# Substitutions in an antibody Fv against a DUF4143 protein

This site asks a binder to cover nonpolar side chains, including tryptophan, valine and phenylalanine, while accommodating the acidic and basic residues among them. Burying a nonpolar surface is usually favorable, but taking water away from a charge has a cost. The target is a bacterial DUF4143 domain-containing protein, possibly just one domain of it.

Target sequence: MSYYRTPAGVEIDFIIETAKRRPGSDPRVVAVEVKRAERWDRAWEKALLSLSASAGVKVERMIGVYCGTRAYRFGDVQVWPVADFVKALYGGDVF

Starting design: VH: QVQLVQSGAEVKKPGSSVKVSCKSSGGSIKFRFISWVRQAPGQGLDWMGGIFPYFDSTAYAQKFQGRVTISADIFSNTAYMELNSLTSEDTAVYFCARGLSLISPNAMDVWGQGTTVTVSS VL: QSALTQPPAVSGTPGQRVTISCSGSDSSKYSNYVNWYQQFPGTAPKLLIYSNNNRPSVVPDRFSGSKSGTSASLAISGLQSEDEAEYYCAARVRGSDVTVFGGGTQLTVL

Predicted structure:
Amino acid sequence: MSYYRTPAGVEIDFIIETAKRRPGSDPRVVAVEVKRAERWDRAWEKALLSLSASAGVKVERMIGVYCGTRAYRFGDVQVWPVADFVKALYGGDVF
Amino acid sequence: QVQLVQSGAEVKKPGSSVKVSCKSSGGSIKFRFISWVRQAPGQGLDWMGGIFPYFDSTAYAQKFQGRVTISADIFSNTAYMELNSLTSEDTAVYFCARGLSLISPNAMDVWGQGTTVTVSS
Amino acid sequence: QSALTQPPAVSGTPGQRVTISCSGSDSSKYSNYVNWYQQFPGTAPKLLIYSNNNRPSVVPDRFSGSKSGTSASLAISGLQSEDEAEYYCAARVRGSDVTVFGGGTQLTVL
Repeated sequence: MSYYRTPAGVEIDFIIETAKRRPGSDPRVVAVEVKRAERWDRAWEKALLSLSASAGVKVERMIGVYCGTRAYRFGDVQVWPVADFVKALYGGDVF
Repeated sequence: QVQLVQSGAEVKKPGSSVKVSCKSSGGSIKFRFISWVRQAPGQGLDWMGGIFPYFDSTAYAQKFQGRVTISADIFSNTAYMELNSLTSEDTAVYFCARGLSLISPNAMDVWGQGTTVTVSS
Repeated sequence: QSALTQPPAVSGTPGQRVTISCSGSDSSKYSNYVNWYQQFPGTAPKLLIYSNNNRPSVVPDRFSGSKSGTSASLAISGLQSEDEAEYYCAARVRGSDVTVFGGGTQLTVL
């Protein structure tokens, strides 16, 4: 597993490459937006959806993480309270 | 190691319903997609539906929409599938399966042993 | 109305390389990711390949997967008699959590 961060101008907090990049193939990624807010705002999904529609990258999963208490599914976007996402991550449930 | 253990074989009359349980040991179902897949004698795999327990979110194949209800109890670590209005065409082995991860939820890496449901008059 | 088409049967001899095709994994209808399962008679299916070409660590490296356009392929190199089984491809319907299986391919080892 390897990790990449997009340059300034694409407002996605983390881009995690799920397989080693090969020359001439698109990277395969999990995109994660992290917000300090206690209420999720659907507008924050714009960068994730824009990346998912882009040529040159294959987005396997789109994840929002925030400081609220409720989980959501909005189409292909999963929205997680940070505490629960950390539990899932350490439990080996994410990847 | 994670195991999915299903309830025992059932013989049912046409018009009745069946509810099959799928208990996980060695790992929580909370953060995994749980699928139900059936296989009629001599036939291929037929995906029925599934549930993300954490999101309380279900999906059903259109063929079963309205007849199947899938649920989960995170406390007992058990998923359930109930199929109503049974006919002889519902005679099959019913499997539950756990998704590999949250980013690959439909890659079914752990399977139950299967539950044979026989619908006869 | 089968959305994922597999040949109903393939055969090979020990040591051969065989391939099993899965057609119709159209990106407008399905996600781009295809999973493969092996099933022996009287047993539950086993995950062989996920997300086109990823192999679980317990699966021997002579099993491999690929995808090009709307066609996916499972390859088995160094064919062994214990590979005789039914093989299924599967894909997710785009925009949902619904899975569709292919019709299955019976592999016979001669």

All structures and binding outcomes here are computed predictions, with nothing measured experimentally. HC and LC mark the binder's heavy and light chains, each numbered sequentially rather than by an antibody scheme.

## Trial 1: LC G to N at position 95

Q: LC G95, in CDR-L3, only grazes target D76. What does asparagine do here?

A: The predicted effect is neutral, so the starting design stays. The backbone of LC N95 hydrogen bonds to target D76, and LC Y33 to the backbone of target K58. These bonds may merely replace bonds to water.

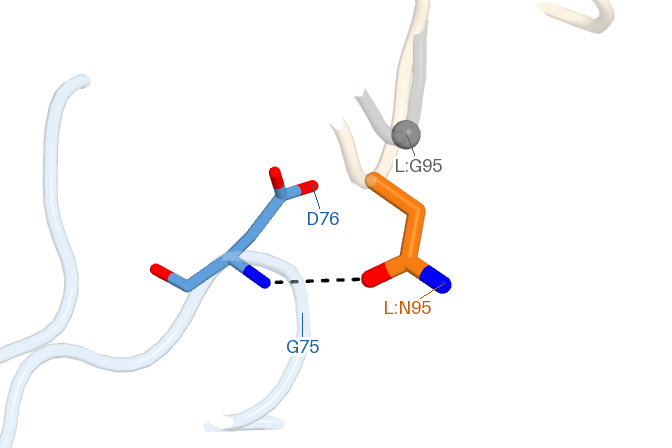
LC G to N at position 95, with the old residue gray, the new one orange, and target G75 and D76 blue. Only one of the repeated predictions is pictured each time, with dashes for its possible hydrogen bonds; the description keeps to bonds found in a majority of the models.

## Trial 2: HC I to R at position 103

Q: In CDR-H3, HC I103 rests against target V30, R61, V94 and F95, with a backbone hydrogen bond to V94. How does arginine compare?

A: Predicted stability is about the same, and isoleucine stays. Arginine keeps the backbone bond, contacts target T18, V30 and F95, and forms a salt bridge with E60. That pairing may offset the packing lost at R61 and V94.

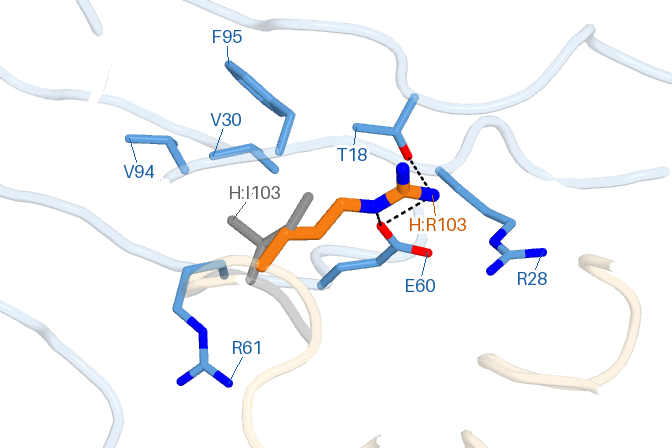
HC I to R at position 103, with target V30, E60, R61, V94 and F95.

## Trial 3: HC P to Q at position 105

Q: HC P105, also in CDR-H3, lies against target R61. What happens with glutamine?

A: The substitution is predicted to stabilize the complex and is carried forward. Glutamine keeps the R61 contact and hydrogen bonds to target Q78. Target E60 gains packing from HC I103 and a hydrogen bond from HC S104, while HC L102 loses its backbone bond to target V94. The amide, which offers bonds that proline's ring cannot, and a freer loop may both contribute.

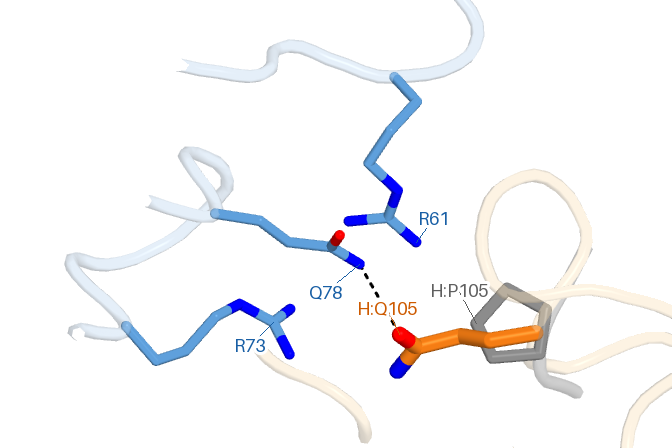
HC P to Q at position 105, with target R61, R73 and Q78.

## Trial 4: HC F to Q at position 31, LC Y to I at position 50

Q: HC F31, in CDR-H1, contacts target W80, K87, A88 and D93, while framework residue LC Y50 brushes target R28. What if they become glutamine and isoleucine?

A: Against the best design so far, the predicted effect is negative, and both are dropped. HC Q31 keeps all those contacts except K87, and LC I50 still brushes R28. HC R32 loses packing with target D93 and a bond to G92, and HC L102 loses a bond to target Q78. Glutamine probably covers tryptophan less well than a ring does, though either substitution could be responsible.

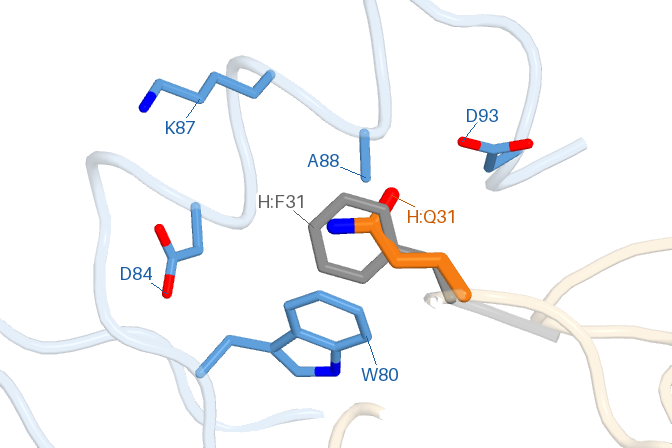
HC F to Q at position 31, with target W80, K87, A88 and D93.

## Trial 5: HC L to I at position 102

Q: HC L102, in CDR-H3, sits against target W80, D93 and V94, its backbone hydrogen bonded to Q78 and D93. Does switching to its isomer matter?

A: Isoleucine has a positive predicted effect and is kept. It packs against the same residues and pairs its backbone with both target D93 and V94. The Q78 bond goes, as does the bond from HC R32 to target G92. Branching at the beta carbon favors an extended backbone, which may suit this pairing.

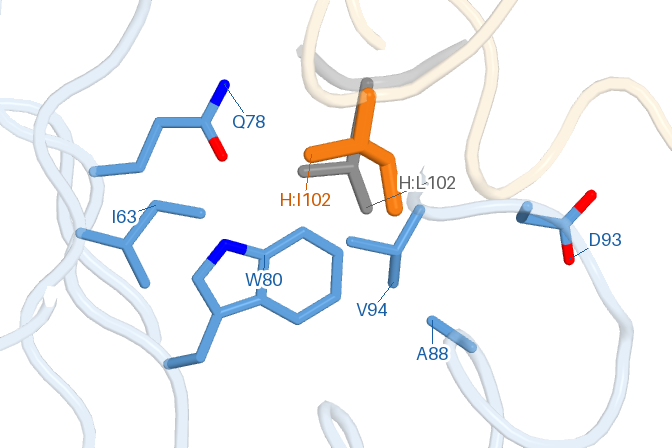
HC L to I at position 102, with target Q78, W80, D93 and V94.

## Trial 6: HC K to R at position 30

Q: HC K30, in CDR-H1, has no lasting contact with the target. What does arginine change?

A: Predicted stability holds level, so lysine stays. Arginine forms a salt bridge with target D84 but approaches the positive K87, which HC F31 now touches. Attraction and repulsion may cancel.

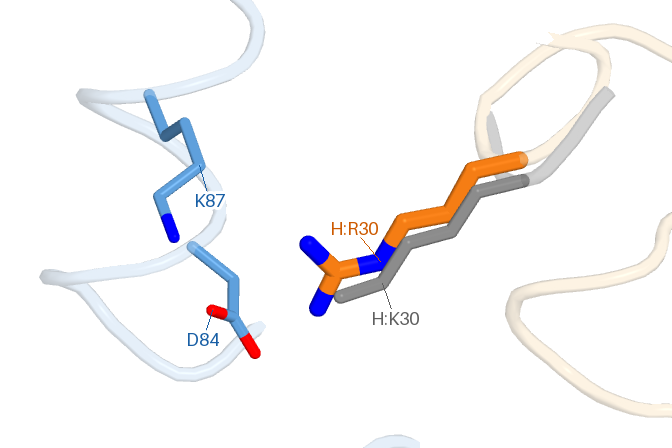
HC K to R at position 30, with target D84 and K87.

## Trial 7: HC F to I at position 52

Q: HC F52, in CDR-H2, makes only glancing contact with target Q78 and W80. How does isoleucine fare?

A: It is predicted to destabilize the complex and is dropped. Isoleucine just reaches target R73, and HC Q105 gains a hydrogen bond to target R61. These contacts do not explain the result; perhaps the ring supports neighboring loops.

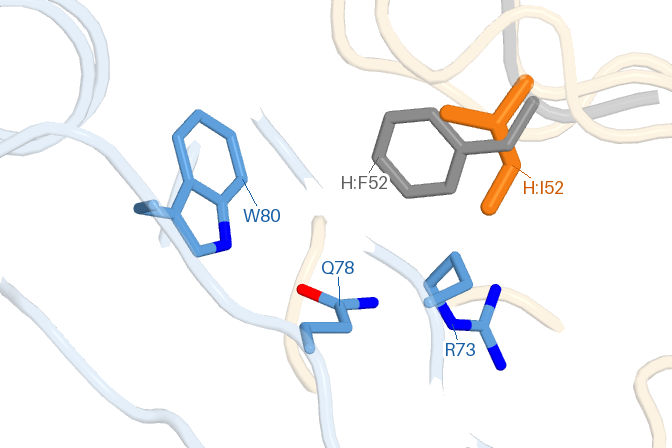
HC F to I at position 52, with target R73, Q78 and W80.

## Trial 8: HC F to V at position 52

Q: What if the same HC F52, at the edge of target Q78 and W80, becomes valine?

A: The predicted effect is again negative, and phenylalanine stays. Valine makes no steady target contact. LC N32 and Y33 lose their packing against target K58, and LC Y33 also leaves target V59. Both smaller replacements fit the idea that the ring helps shape the binding surface.

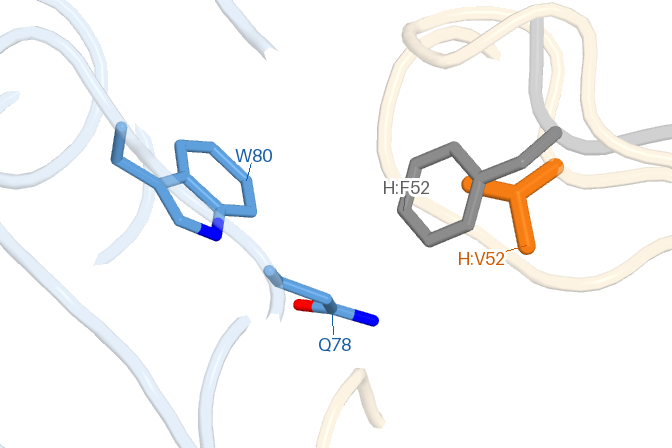
HC F to V at position 52, with target Q78 and W80.

## Trial 9: LC G to K at position 95

Q: In the best design so far, the backbone of LC G95 hydrogen bonds to target D76. What comes of placing lysine here?

A: Little changes in predicted stability, so glycine remains. The backbone bond persists, and LC S51 loses contact with target R28. Lysine forms no salt bridge with D76, so its charge probably stays in water.

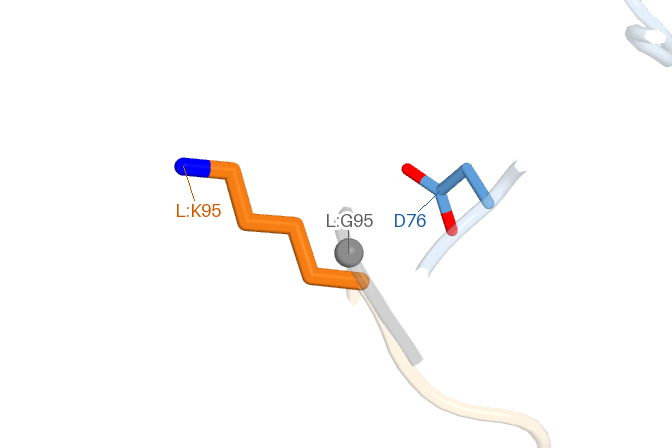
LC G to K at position 95, with target D76.

## Trial 10: LC Y to F at position 33, LC G to N at position 95

Q: LC Y33, in CDR-L1, contacts target R28, K58, V59 and E60 and hydrogen bonds to the backbones of P27, V29 and K58. LC G95 bonds to target D76. What do phenylalanine and asparagine do together?

A: The pair is predicted to stabilize the complex, and both are carried forward. LC F33 keeps the K58, V59 and E60 packing but gives up R28 and the hydrogen bonds. LC N95 keeps its backbone bond, adds a bond to the D76 backbone and touches target G75.

Removing the hydroxyl may make the ring cheaper to bury. Asparagine alone was neutral in trial 1, but in a different background, so neither substitution can take sole credit.

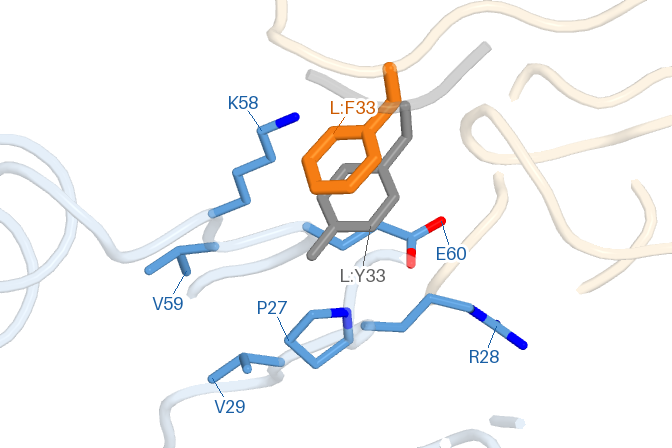
LC Y to F at position 33, with target P27, R28, V29, K58, V59 and E60.

## Trial 11: HC K to R at position 30

Q: HC K30 still has no steady partner on the target. How does arginine behave alongside the revised light chain?

A: The predicted effect is neutral, and it is not kept. The salt bridge with target D84 returns, probably offset again by nearby K87.

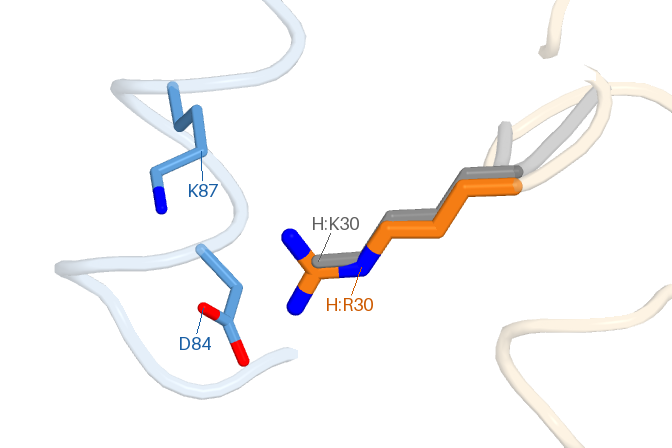
HC K to R at position 30, with target D84 and K87.

## Trial 12: HC G to A at position 99

Q: HC G99, in CDR-H3, makes no regular target contact. What does adding a methyl group do?

A: The complex is predicted to be about as stable, so glycine stays. Alanine does not engage the target either, and the loop seems to tolerate it.

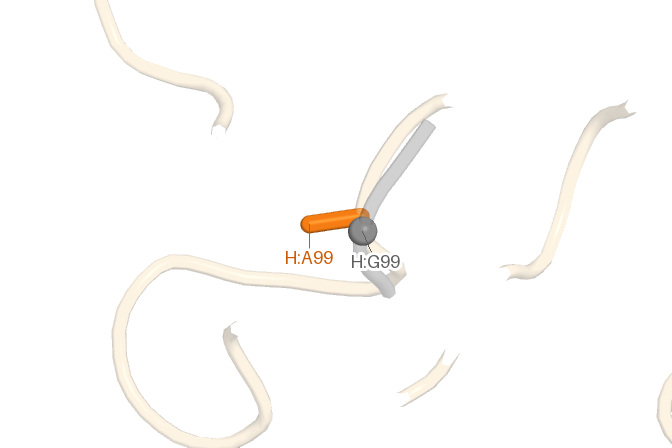
HC G to A at position 99, with no target residue near enough to draw.

## Trial 13: HC Y to M at position 54, LC D to N at position 97

Q: HC Y54, in CDR-H2, lies against target A71, W80 and D84 and hydrogen bonds to D84. LC D97, in CDR-L3, forms a salt bridge with target R73. What if they become methionine and asparagine?

A: Together they are predicted to destabilize the complex, and neither is kept. HC M54 retains the packing and adds target P81 but lacks the hydrogen bond. LC N97 touches R73 without a salt bridge, and HC F55 loses its R73 contact. HC K30 and F31 gain contacts with target D84, and HC F52 with target W80. The lost polar pairings probably outweigh these gains, though their shares cannot be separated.

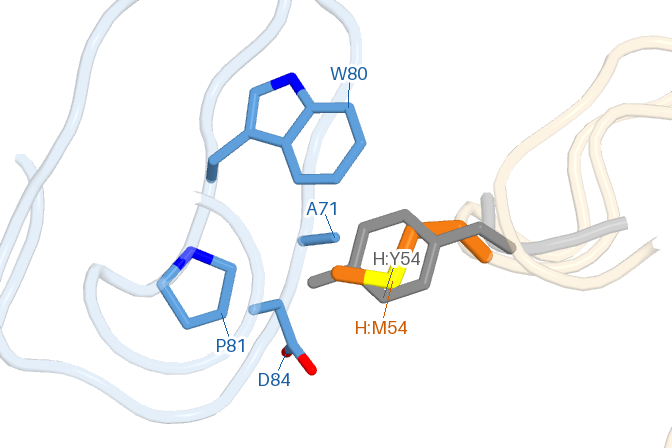
HC Y to M at position 54, with target A71, W80, P81 and D84.

## Trial 14: LC N to H at position 52

Q: LC N52, in CDR-L2, skims target K58. How does histidine compare?

A: No clear change is predicted, and asparagine stays. Histidine leans on target R28 and LC N53 reaches target R22, while HC I102 loses its backbone bond to target V94. The gains and the loss may balance.

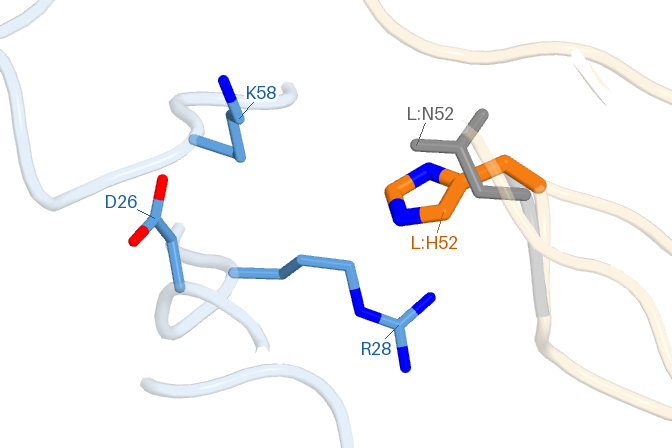
LC N to H at position 52, with target D26, R28 and K58.

## Trial 15: HC K to R at position 30, HC L to R at position 100

Q: Neither HC K30 nor HC L100, in CDR-H3, steadily touches the target. What happens with arginine at both?

A: Predicted stability matches the best design so far, which stands. HC R30 again pairs with target D84 near K87. HC R100 finds no partner, so its added charge likely contributes little.

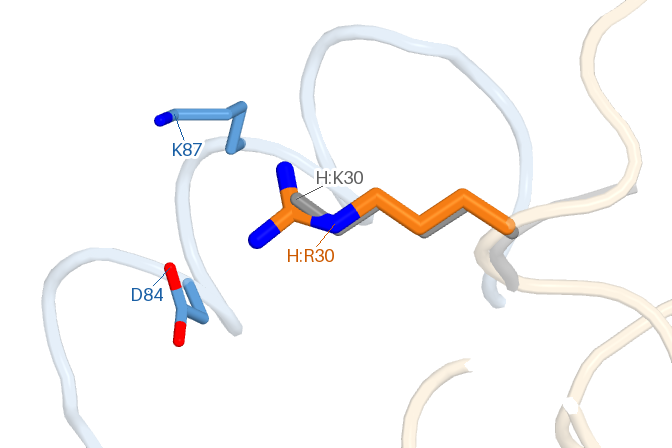
HC K to R at position 30, with target D84 and K87.

## Trial 16: HC K to R at position 30, HC F to Y at position 33

Q: HC K30 and F33, both in CDR-H1, lack lasting target contacts. What do arginine and tyrosine bring?

A: Their predicted effect is neutral, and both are dropped. HC R30 meets the same opposing charges of target D84 and K87, and HC I102 loses its backbone bond to target V94. The new hydroxyl apparently has nothing on the target to bond with.

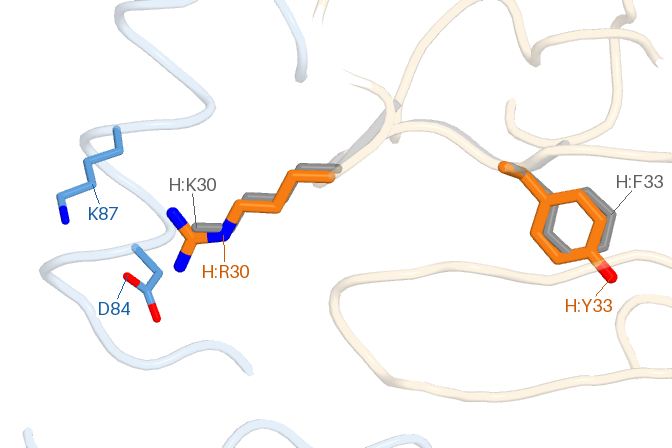
HC K to R at position 30 and F to Y at position 33, with target D84 and K87.

## Trial 17: HC K to R at position 30, HC D to A at position 109

Q: Like HC K30, HC D109 in CDR-H3 has no steady target contact. What if they become arginine and alanine?

A: The prediction hardly moves, so neither is adopted. HC R30 bridges to target D84 beside K87, and HC A109 stays out of contact. The removed acid probably matters little to this interface.

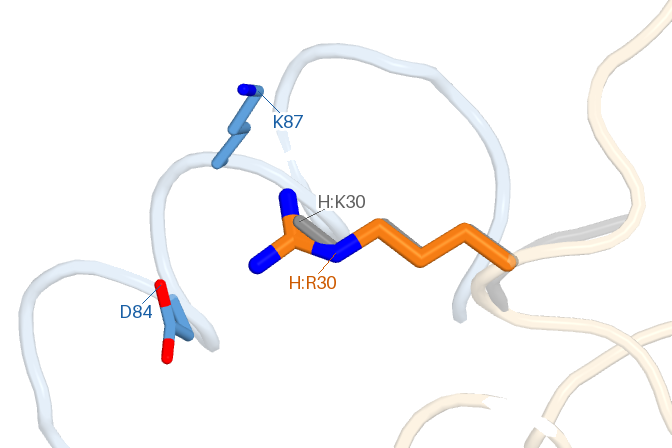
HC K to R at position 30, with target D84 and K87.

## The final design

The overall best design comes from trial 10. It combines HC L to I at position 102, HC P to Q at position 105, LC Y to F at position 33 and LC G to N at position 95. Its complex is predicted to be far more stable than the starting one, and its interface is modelled with confidence.

Final design: VH: QVQLVQSGAEVKKPGSSVKVSCKSSGGSIKFRFISWVRQAPGQGLDWMGGIFPYFDSTAYAQKFQGRVTISADIFSNTAYMELNSLTSEDTAVYFCARGLSIISQNAMDVWGQGTTVTVSS VL: QSALTQPPAVSGTPGQRVTISCSGSDSSKYSNFVNWYQQFPGTAPKLLIYSNNNRPSVVPDRFSGSKSGTSASLAISGLQSEDEAEYYCAARVRNSDVTVFGGGTQLTVL

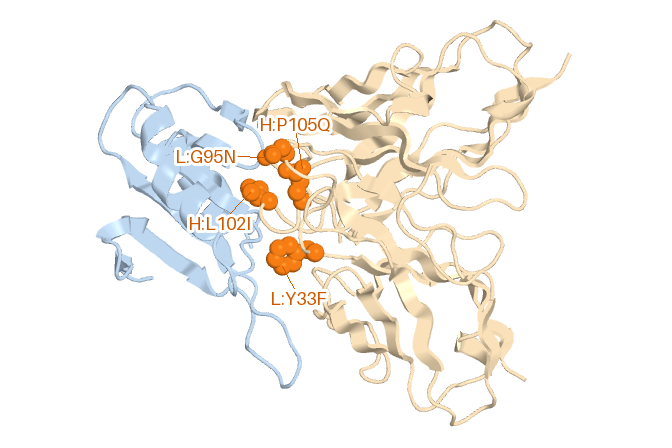
The whole final complex, with the target pale blue, the binder pale orange and the substituted side chains as orange spheres.

## What this target wants from a binder

The predictions favor a CDR-H3 that combines nonpolar packing with backbone pairing. HC I102 covers target W80 and pairs with D93 and V94, while HC I103 covers target V30 and F95, though arginine is tolerated there. Polar side chains follow, with HC S104 bonding to target E60 and HC Q105 to target Q78.

Around this loop, the favored design has aromatic rings: HC F31, Y54 and F55 against target W80, and LC F33 along target K58 to E60. It also matches charges, pairing HC R32 with target D93, LC R92 with target D76 and LC D97 with target R73. The amide of LC N95 adds a bond to the target backbone.

The predictions argue against shrinking HC F52 to isoleucine or valine, despite its slight contact. They also suggest keeping HC F31, HC Y54, LC Y50 and LC D97, although these were changed only in pairs. They show no benefit from a salt bridge beside a like charge, or from new side chains that never reach the target.